# Side-chain replacements in a minibinder for a Coemansia rhodanese domain-containing protein

The target is a rhodanese domain-containing protein from Coemansia.

Target sequence: MLAENSLSLDQIREIEKTGTFNKLKVTLLDVRTSEEVKGGRIEKAVNVPVGELEQDLALAPDLFKKKYGFNLPTHDSKTEALLVYCKSGMRTRRAIDILSKREYKNNLYAYFGGWDEYSNPNTN

Starting binder sequence: MTRAEIRRDIERMMRDLRPEFRESLRAEFKRRYRTDPLFKQVVFEYYMSSPDKEGDFELLDRIFQ

Predicted complex (target, then binder):
């Protein structure tokens, strides 16, 4: 069964324009390594590598912000959504599993096409 | 191919890649993942049902390097 909240490239392009999806303000979360992100990322995406995500979600919000320079939407937010992507989808699948254990459900989305699809749109 | 047949293929390929990380098998796994949406979906299901998600993730991550 595919993730219920998976998005297409066209939807990602629209989110880039508007900053929103289903009237929610979107935080795009790139779970690739910091080195991969240096080579490019979806505009305004924030980065938490998947290998650090589980432990760092346990940080108090002010410590998380001190480390990363931002906070993520809370799992129960009614105004903000978290949208996860990586290179090819597998790290995104793991990140969704991690975030689901932190009670993210209704405001959690995934872009499984990832950087590979986003950066090579003429292969669509 | 049925989902059950695909699941058995994934189980076999994962099992065979552990003792020797053969490039031909890696390339075939990667090719099916990229070109067959049902295969990709069943890879996710395989991971989500895994009794050793850490070990399976390490191998899957290596496949997609």
């Amino acid at each position: 069964m595919l993730a219920e909240n998976s998005l297409s490239l066209d939807q990602i392009r629209e989110i880039e324009k508007t900053g929103t999806f289903n009237k929610l303000k979107v935080t795009l979360l790139d779970v690739r390594t910091s080195e991969e992100v240096k080579g490019g990322r979806i505009e305004k995406a924030v980065n938490v590598p998947v290998g650090e995500l589980e432990q760092d979600l346990a940080l108090a919000p002010d410590l998380f912000k001190k480390k990363y320079g931002f906070n993520l939407p809370t799992h129960d937010s009614k105004t903000e959504a978290l949208l996860v992507y990586c290179k090819s989808g597998m790290r995104t699948r793991r990140a969704i599993d991690i975030l689901s254990k932190r009670e993210y459900k209704n405001n959690l989305y995934a872009y499984f096409g990832g950087w590979d699809e986003y950066s090579n749109p003429n292969t669509n | 191919m049925t989902r059950a047949e695909i699941r058995r293929d994934i189980e076999r390929m994962m099992r065979d890649l552990r003792p020797e990380f053969r490039e031909s098998l890696r390339a075939e796994f990667k090719r099916r993942y990229r070109t067959d949406p049902l295969f990709k979906q069943v890879v996710f299901e395989y991971y989500m049902s895994s009794p050793d998600k850490e070990g399976d993730f390490e191998l899957l991550d290596r496949i997609f390097q």

Every structure and effect described here comes from computer modelling of the interface, not from measurement.

1. The first trial makes the replacement K40I in helix 3 of the binder, where Lys40 hydrogen-bonds to the backbone of target Phe112. The variant ranks far lower than the starting design, which remains the current lead. No reliable complex emerges, plausibly because isoleucine's side chain cannot donate that bond.

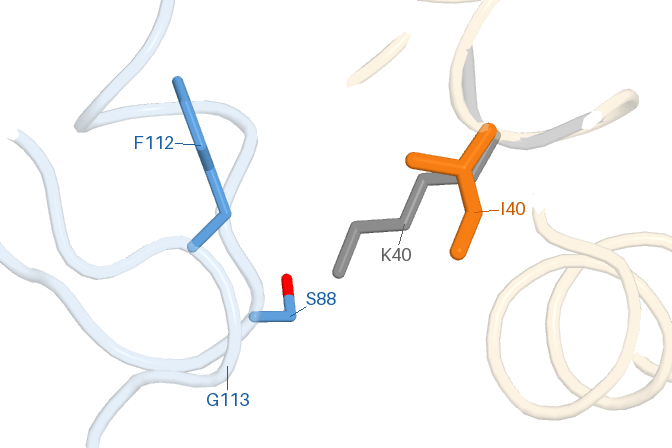
K40I is overlaid on the earlier pose near target Ser88, Phe112 and Gly113, with the old side chain gray, the new one orange and target residues blue. These views use one predicted model apiece and draw its polar contacts as dashes; a bond that most other predictions lack is treated as absent in the text.

2. K40E reverses the charge of the same lysine. This is predicted to impair binding severely, and the binder's placement becomes uncertain. A carboxylate probably cannot stand in for an amine that donates to a backbone carbonyl.

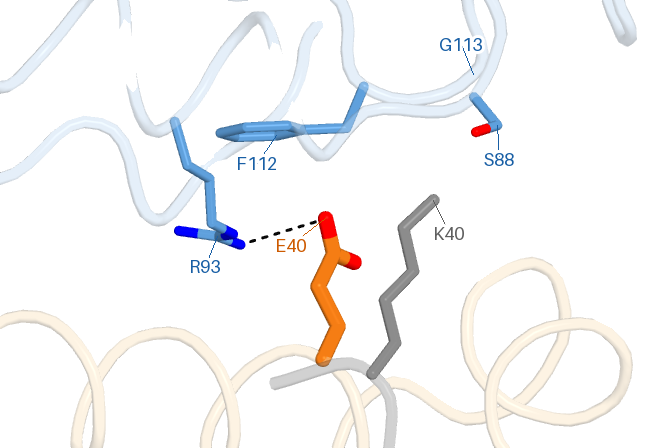
K40E is shown with target Ser88, Arg93, Phe112 and Gly113.

3. Y47T alters a helix 3 tyrosine that rests against target Met90, Arg93 and Arg94 and hydrogen-bonds to Arg94. Predicted affinity is much lower, with no dependable binding geometry. Threonine is likely too short to cover these long side chains or reach Arg94.

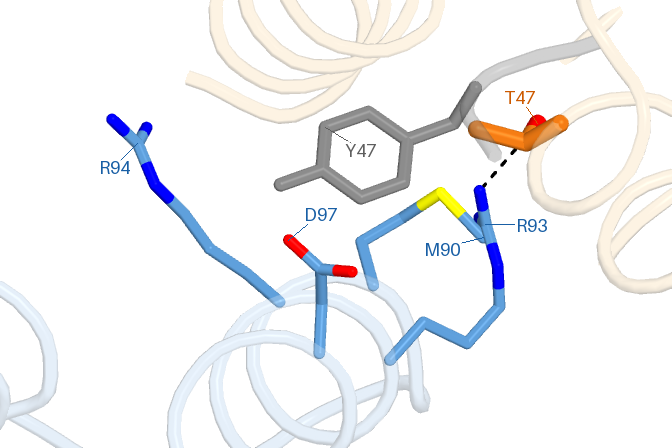
Y47T is shown with target Met90, Arg93, Arg94 and Asp97.

4. The neighboring Met48, which lies against target Arg93 and Asp97, undergoes the replacement M48L. The change is computed to be favorable, and this variant becomes the current lead. Leucine touches the same residues, so the contacts do not explain the gain, although its lower flexibility may help.

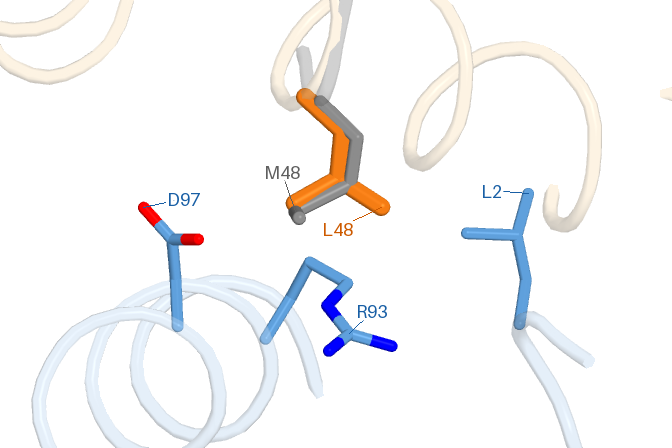
M48L is shown with target Leu2, Arg93 and Asp97.

5. This trial combines E45D and E58L. Binder Glu45, in helix 3, touches target Leu2, while Glu58, in helix 4, has no persistent partner on the target. The pair is predicted to improve binding, and both join the current lead. Neither new residue keeps a consistent target contact, so the cause is unclear and neither can be credited alone.

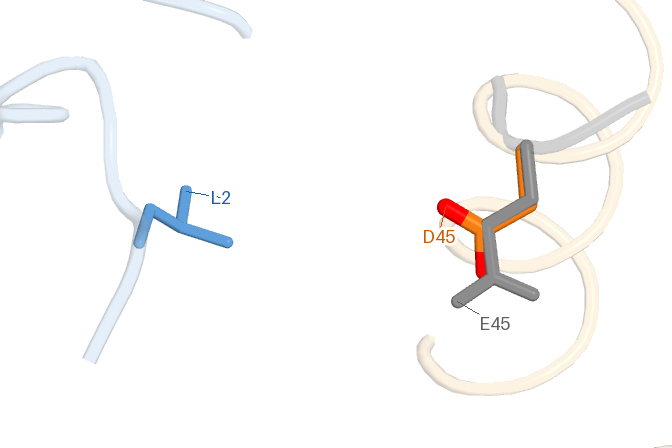
E45D is shown with target Leu2.

6. L48R puts a positive charge in place of the leucine beside target Arg93 and Asp97. It is predicted to destabilize the complex greatly, and Leu48 stays. The arginine forms a salt bridge with Asp97 but also lies against the like-charged Arg93, and binder Tyr47 loses its hydrogen bond and packing with Arg94. Repulsion and the disturbed neighbor seem to outweigh the new ion pair.

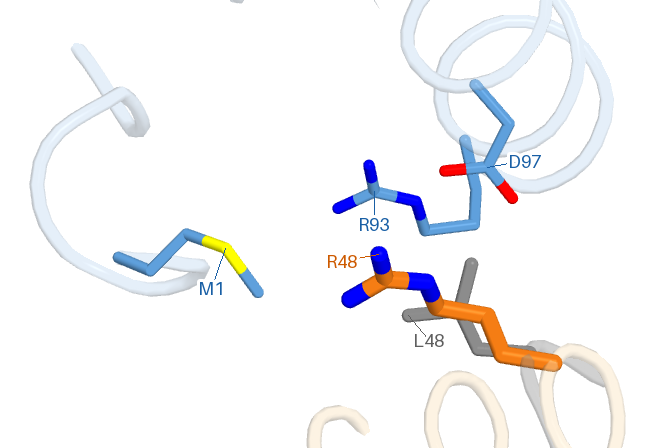
L48R is shown with target Met1, Arg93 and Asp97.

7. L25Q changes a helix 2 leucine that has no lasting contact with the target. The variant ranks far lower. Gln25 makes no such contact either, but the interface shifts. Binder Tyr33 and Lys40 gain hydrogen bonds to the backbones of Met90 and Ser88, respectively, and Lys53 gains a salt bridge with Asp97, while Leu48 parts from Asp97 and Phe64 from Met90. One possibility is that Leu25 supports the binder's own fold.

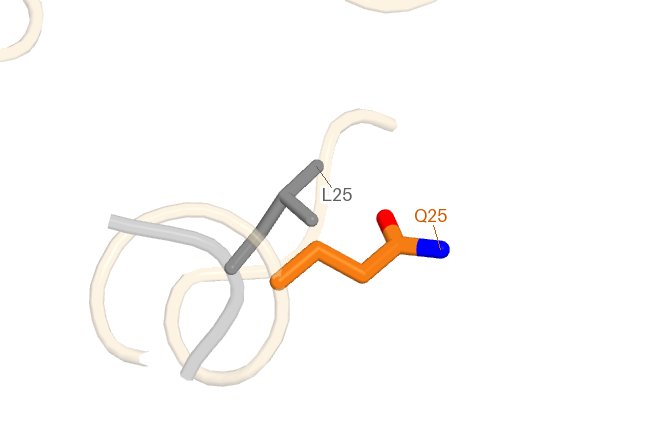
L25Q is shown with no target residue near enough to draw.

8. In helix 4, Glu54 forms a salt bridge with target Arg94, and E54A trims it to a methyl group. The replacement is computed to be highly unfavorable. The model cannot place the binder with confidence, which suggests that an acid facing Arg94 matters.

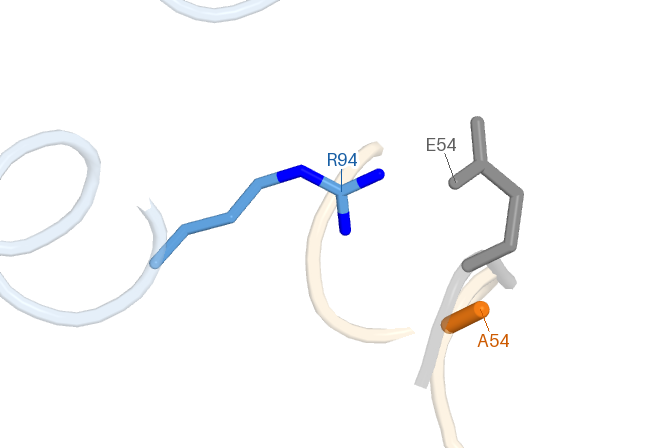
E54A is overlaid on the earlier pose beside target Arg94.

9. Y47F and E54N together alter the binder tyrosine that hydrogen-bonds to Arg94 and the glutamate that pairs with it. Predicted affinity is far lower, and the docking is unreliable. Losing both the hydroxyl and the charge may leave Arg94 poorly satisfied, though their shares cannot be separated.

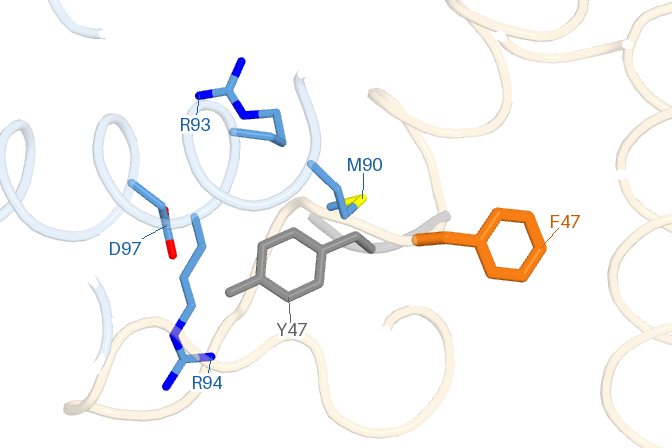
Y47F is overlaid on the earlier pose near target Met90, Arg93, Arg94 and Asp97.

10. K40Y offers an aromatic ring in place of the lysine bonded to the target's Phe112 backbone. It is predicted to impair binding heavily, leaving no well-defined complex. Tyrosine can donate a hydrogen bond, yet it fares poorly like isoleucine and glutamate, so the site appears to need lysine's flexible reach or positive charge.

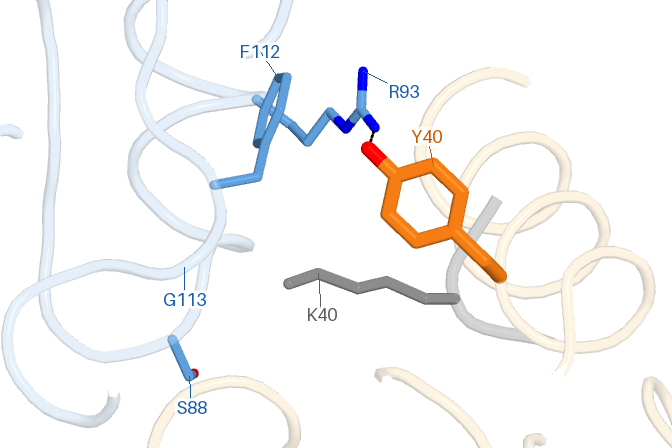
K40Y is shown with target Ser88, Arg93, Phe112 and Gly113.

11. F44M replaces a helix 3 ring nestled among target Gly89, Met90, Arg93 and Phe112. This variant ranks well below the current lead. Met44 touches Leu2, Gly89, Arg93 and Phe112 but misses Met90. Binder Phe57 also loses Met90, and Leu48 loses Asp97. A broad, rigid ring probably fills this site better and steadies the surrounding packing.

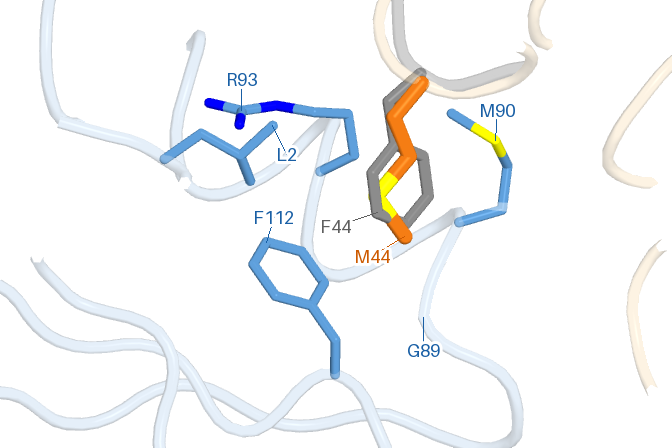
F44M is shown with target Leu2, Gly89, Met90, Arg93 and Phe112.

12. F44E introduces an acid in place of the same ring, near target Met90 and Arg93. A large destabilization of the complex is predicted, and no trustworthy arrangement is found. Any attraction to Arg93 is presumably too little to repay losing the ring and burying a charge.

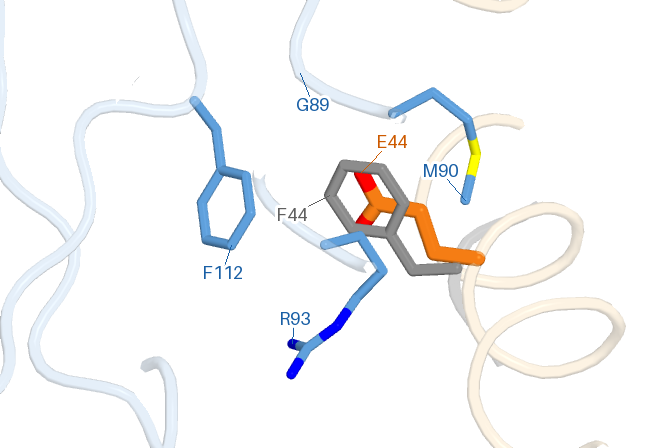
F44E is overlaid on the earlier pose among target Gly89, Met90, Arg93 and Phe112.

13. K53Y changes a helix 4 lysine that only grazes target Arg94 and Asp97 in the current lead, although it pairs with Asp97 in the starting design. The result is computed to be strongly unfavorable, with the binder's position unresolved. Such light contact hardly explains the loss, but the charge may help even at a distance, or the ring may crowd the target helix.

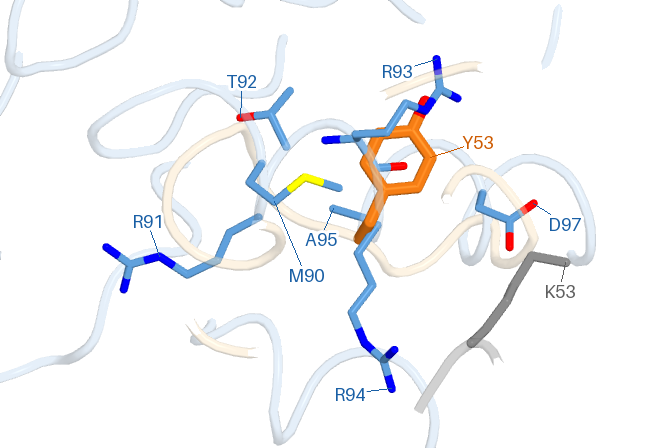
K53Y is overlaid on the earlier pose beside the target stretch that includes Arg94 and Asp97.

14. L48E and L60A are made together. Binder Leu48 contacts target Arg93 and Asp97, and Leu60, in helix 4, contacts Met90. The variant ranks much lower and yields no convincing complex. Glutamate could repel Asp97, and alanine could leave a gap beside Met90. Either or both may be responsible.

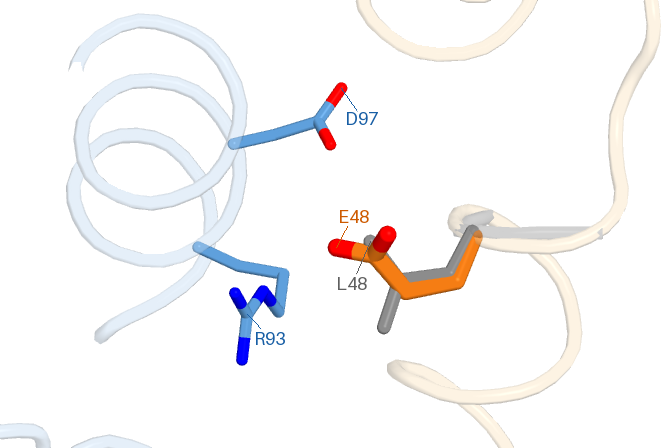
L48E is overlaid on the earlier pose near target Arg93 and Asp97.

15. F57Y adds a hydroxyl to a helix 4 ring that sits against target Met90, Arg91 and Arg94. Predicted affinity is sharply lower, and the model settles on no reliable orientation. The site may lack room or a polar partner for the added group.

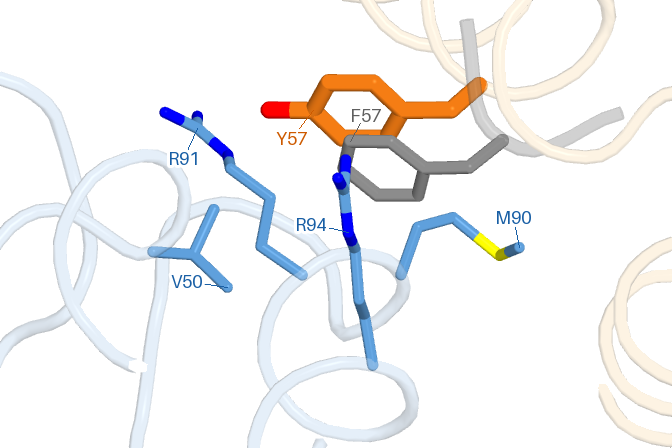
F57Y is shown with target Val50, Met90, Arg91 and Arg94.

16. Y33Q replaces a helix 2 tyrosine that leans on target Ser88 and hydrogen-bonds to its backbone. This is predicted to impair binding greatly, and the complex is poorly defined. Glutamine can form hydrogen bonds but probably lacks the reach and flat surface needed at this loop.

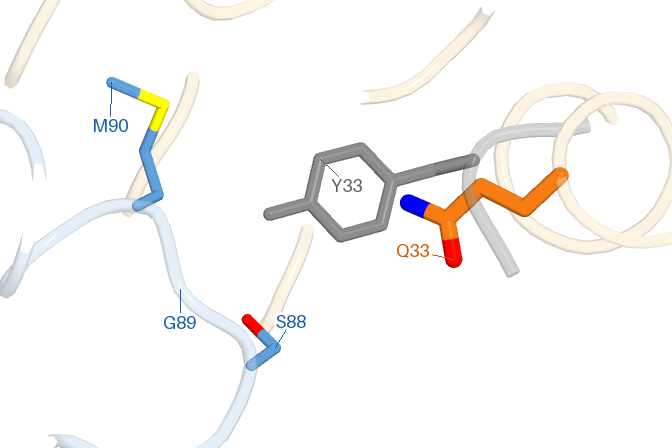
Y33Q is overlaid on the earlier pose near target Ser88, Gly89 and Met90.

17. Y47F is now paired with E54D, again changing the binder's hydrogen-bond and salt-bridge partners for Arg94. The combination is computed to be very unfavorable and leaves the docking uncertain. Keeping a negative charge at position 54 is thus not enough here. The shorter acid, the missing hydroxyl or both could account for the loss.

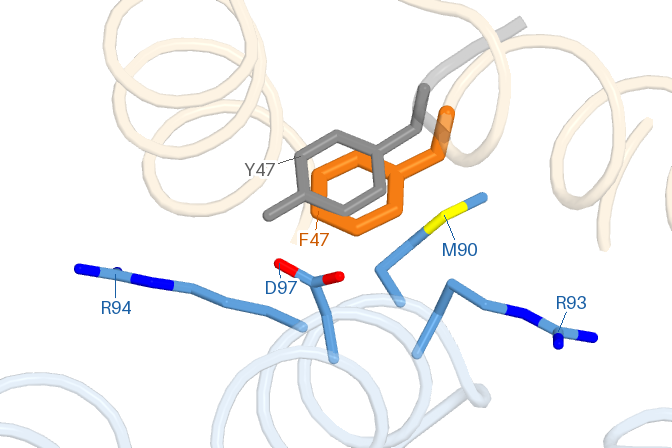
Y47F is shown with target Met90, Arg93, Arg94 and Asp97.

18. F64L substitutes a smaller hydrophobic side chain for the helix 4 ring that touches target Met90. It is predicted to stabilize the complex and enters the current lead. Leu64 keeps the Met90 contact, while binder Tyr33 gains a hydrogen bond to the Met90 backbone and Lys40 gains one to the Ser88 backbone. Binder Lys30 also approaches the like-charged Lys87. Leucine may let the binder seat more closely, but the same bonds appear with L25Q, so they cannot be the whole explanation.

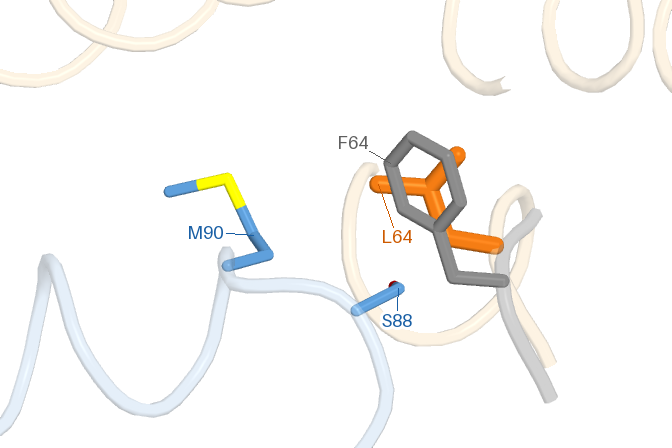
F64L is shown with target Ser88 and Met90.

The best design carries E45D, M48L, E58L and F64L. It ranks far higher than the starting design, and its interface is predicted with confidence.

Final binder sequence: MTRAEIRRDIERMMRDLRPEFRESLRAEFKRRYRTDPLFKQVVFDYYLSSPDKEGDFLLLDRILQ

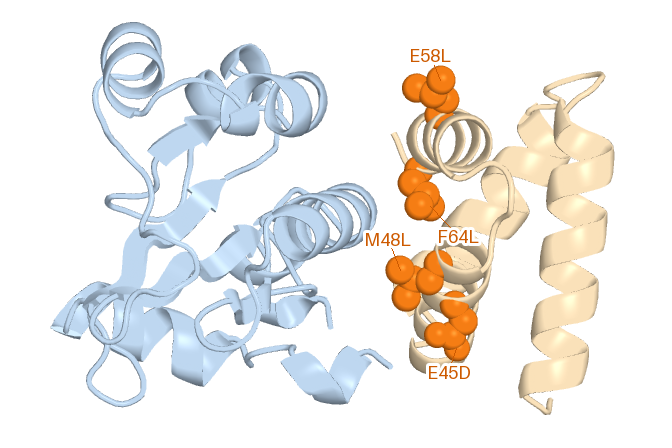
The final complex is shown with the target pale blue, the binder pale orange and the side chains that differ from the start as orange spheres.

For this target, the predictions favor a hydrophobic surface around Met90 and the stems of Arg91, Arg93 and Arg94. The binder supplies it with phenylalanine at positions 44 and 57, tyrosine at 47 and leucine at 48, 60 and 64. The target's loops favor hydrogen-bond donors that reach their backbone: binder Tyr33 for Ser88 and Met90, and Lys40 for Ser88 and Phe112.

Complementary charges border this patch in the final model, where binder Lys53 pairs with Asp97, Asp61 with Arg91 and Arg34 with Asp116, although the last two pairs are untested by replacement. Arg94 is best served by the Tyr47 hydroxyl together with Glu54. Every variant lacking that glutamate ranks far lower, even though its salt bridge is not evident in the final model.

The predictions disfavor giving up the rings at binder positions 33, 44 and 47, adding a hydroxyl at 57, placing an acid at 44 or an arginine at 48, and exchanging the lysines at 40 and 53. They also favor keeping Leu25, despite its lack of direct contact with the target.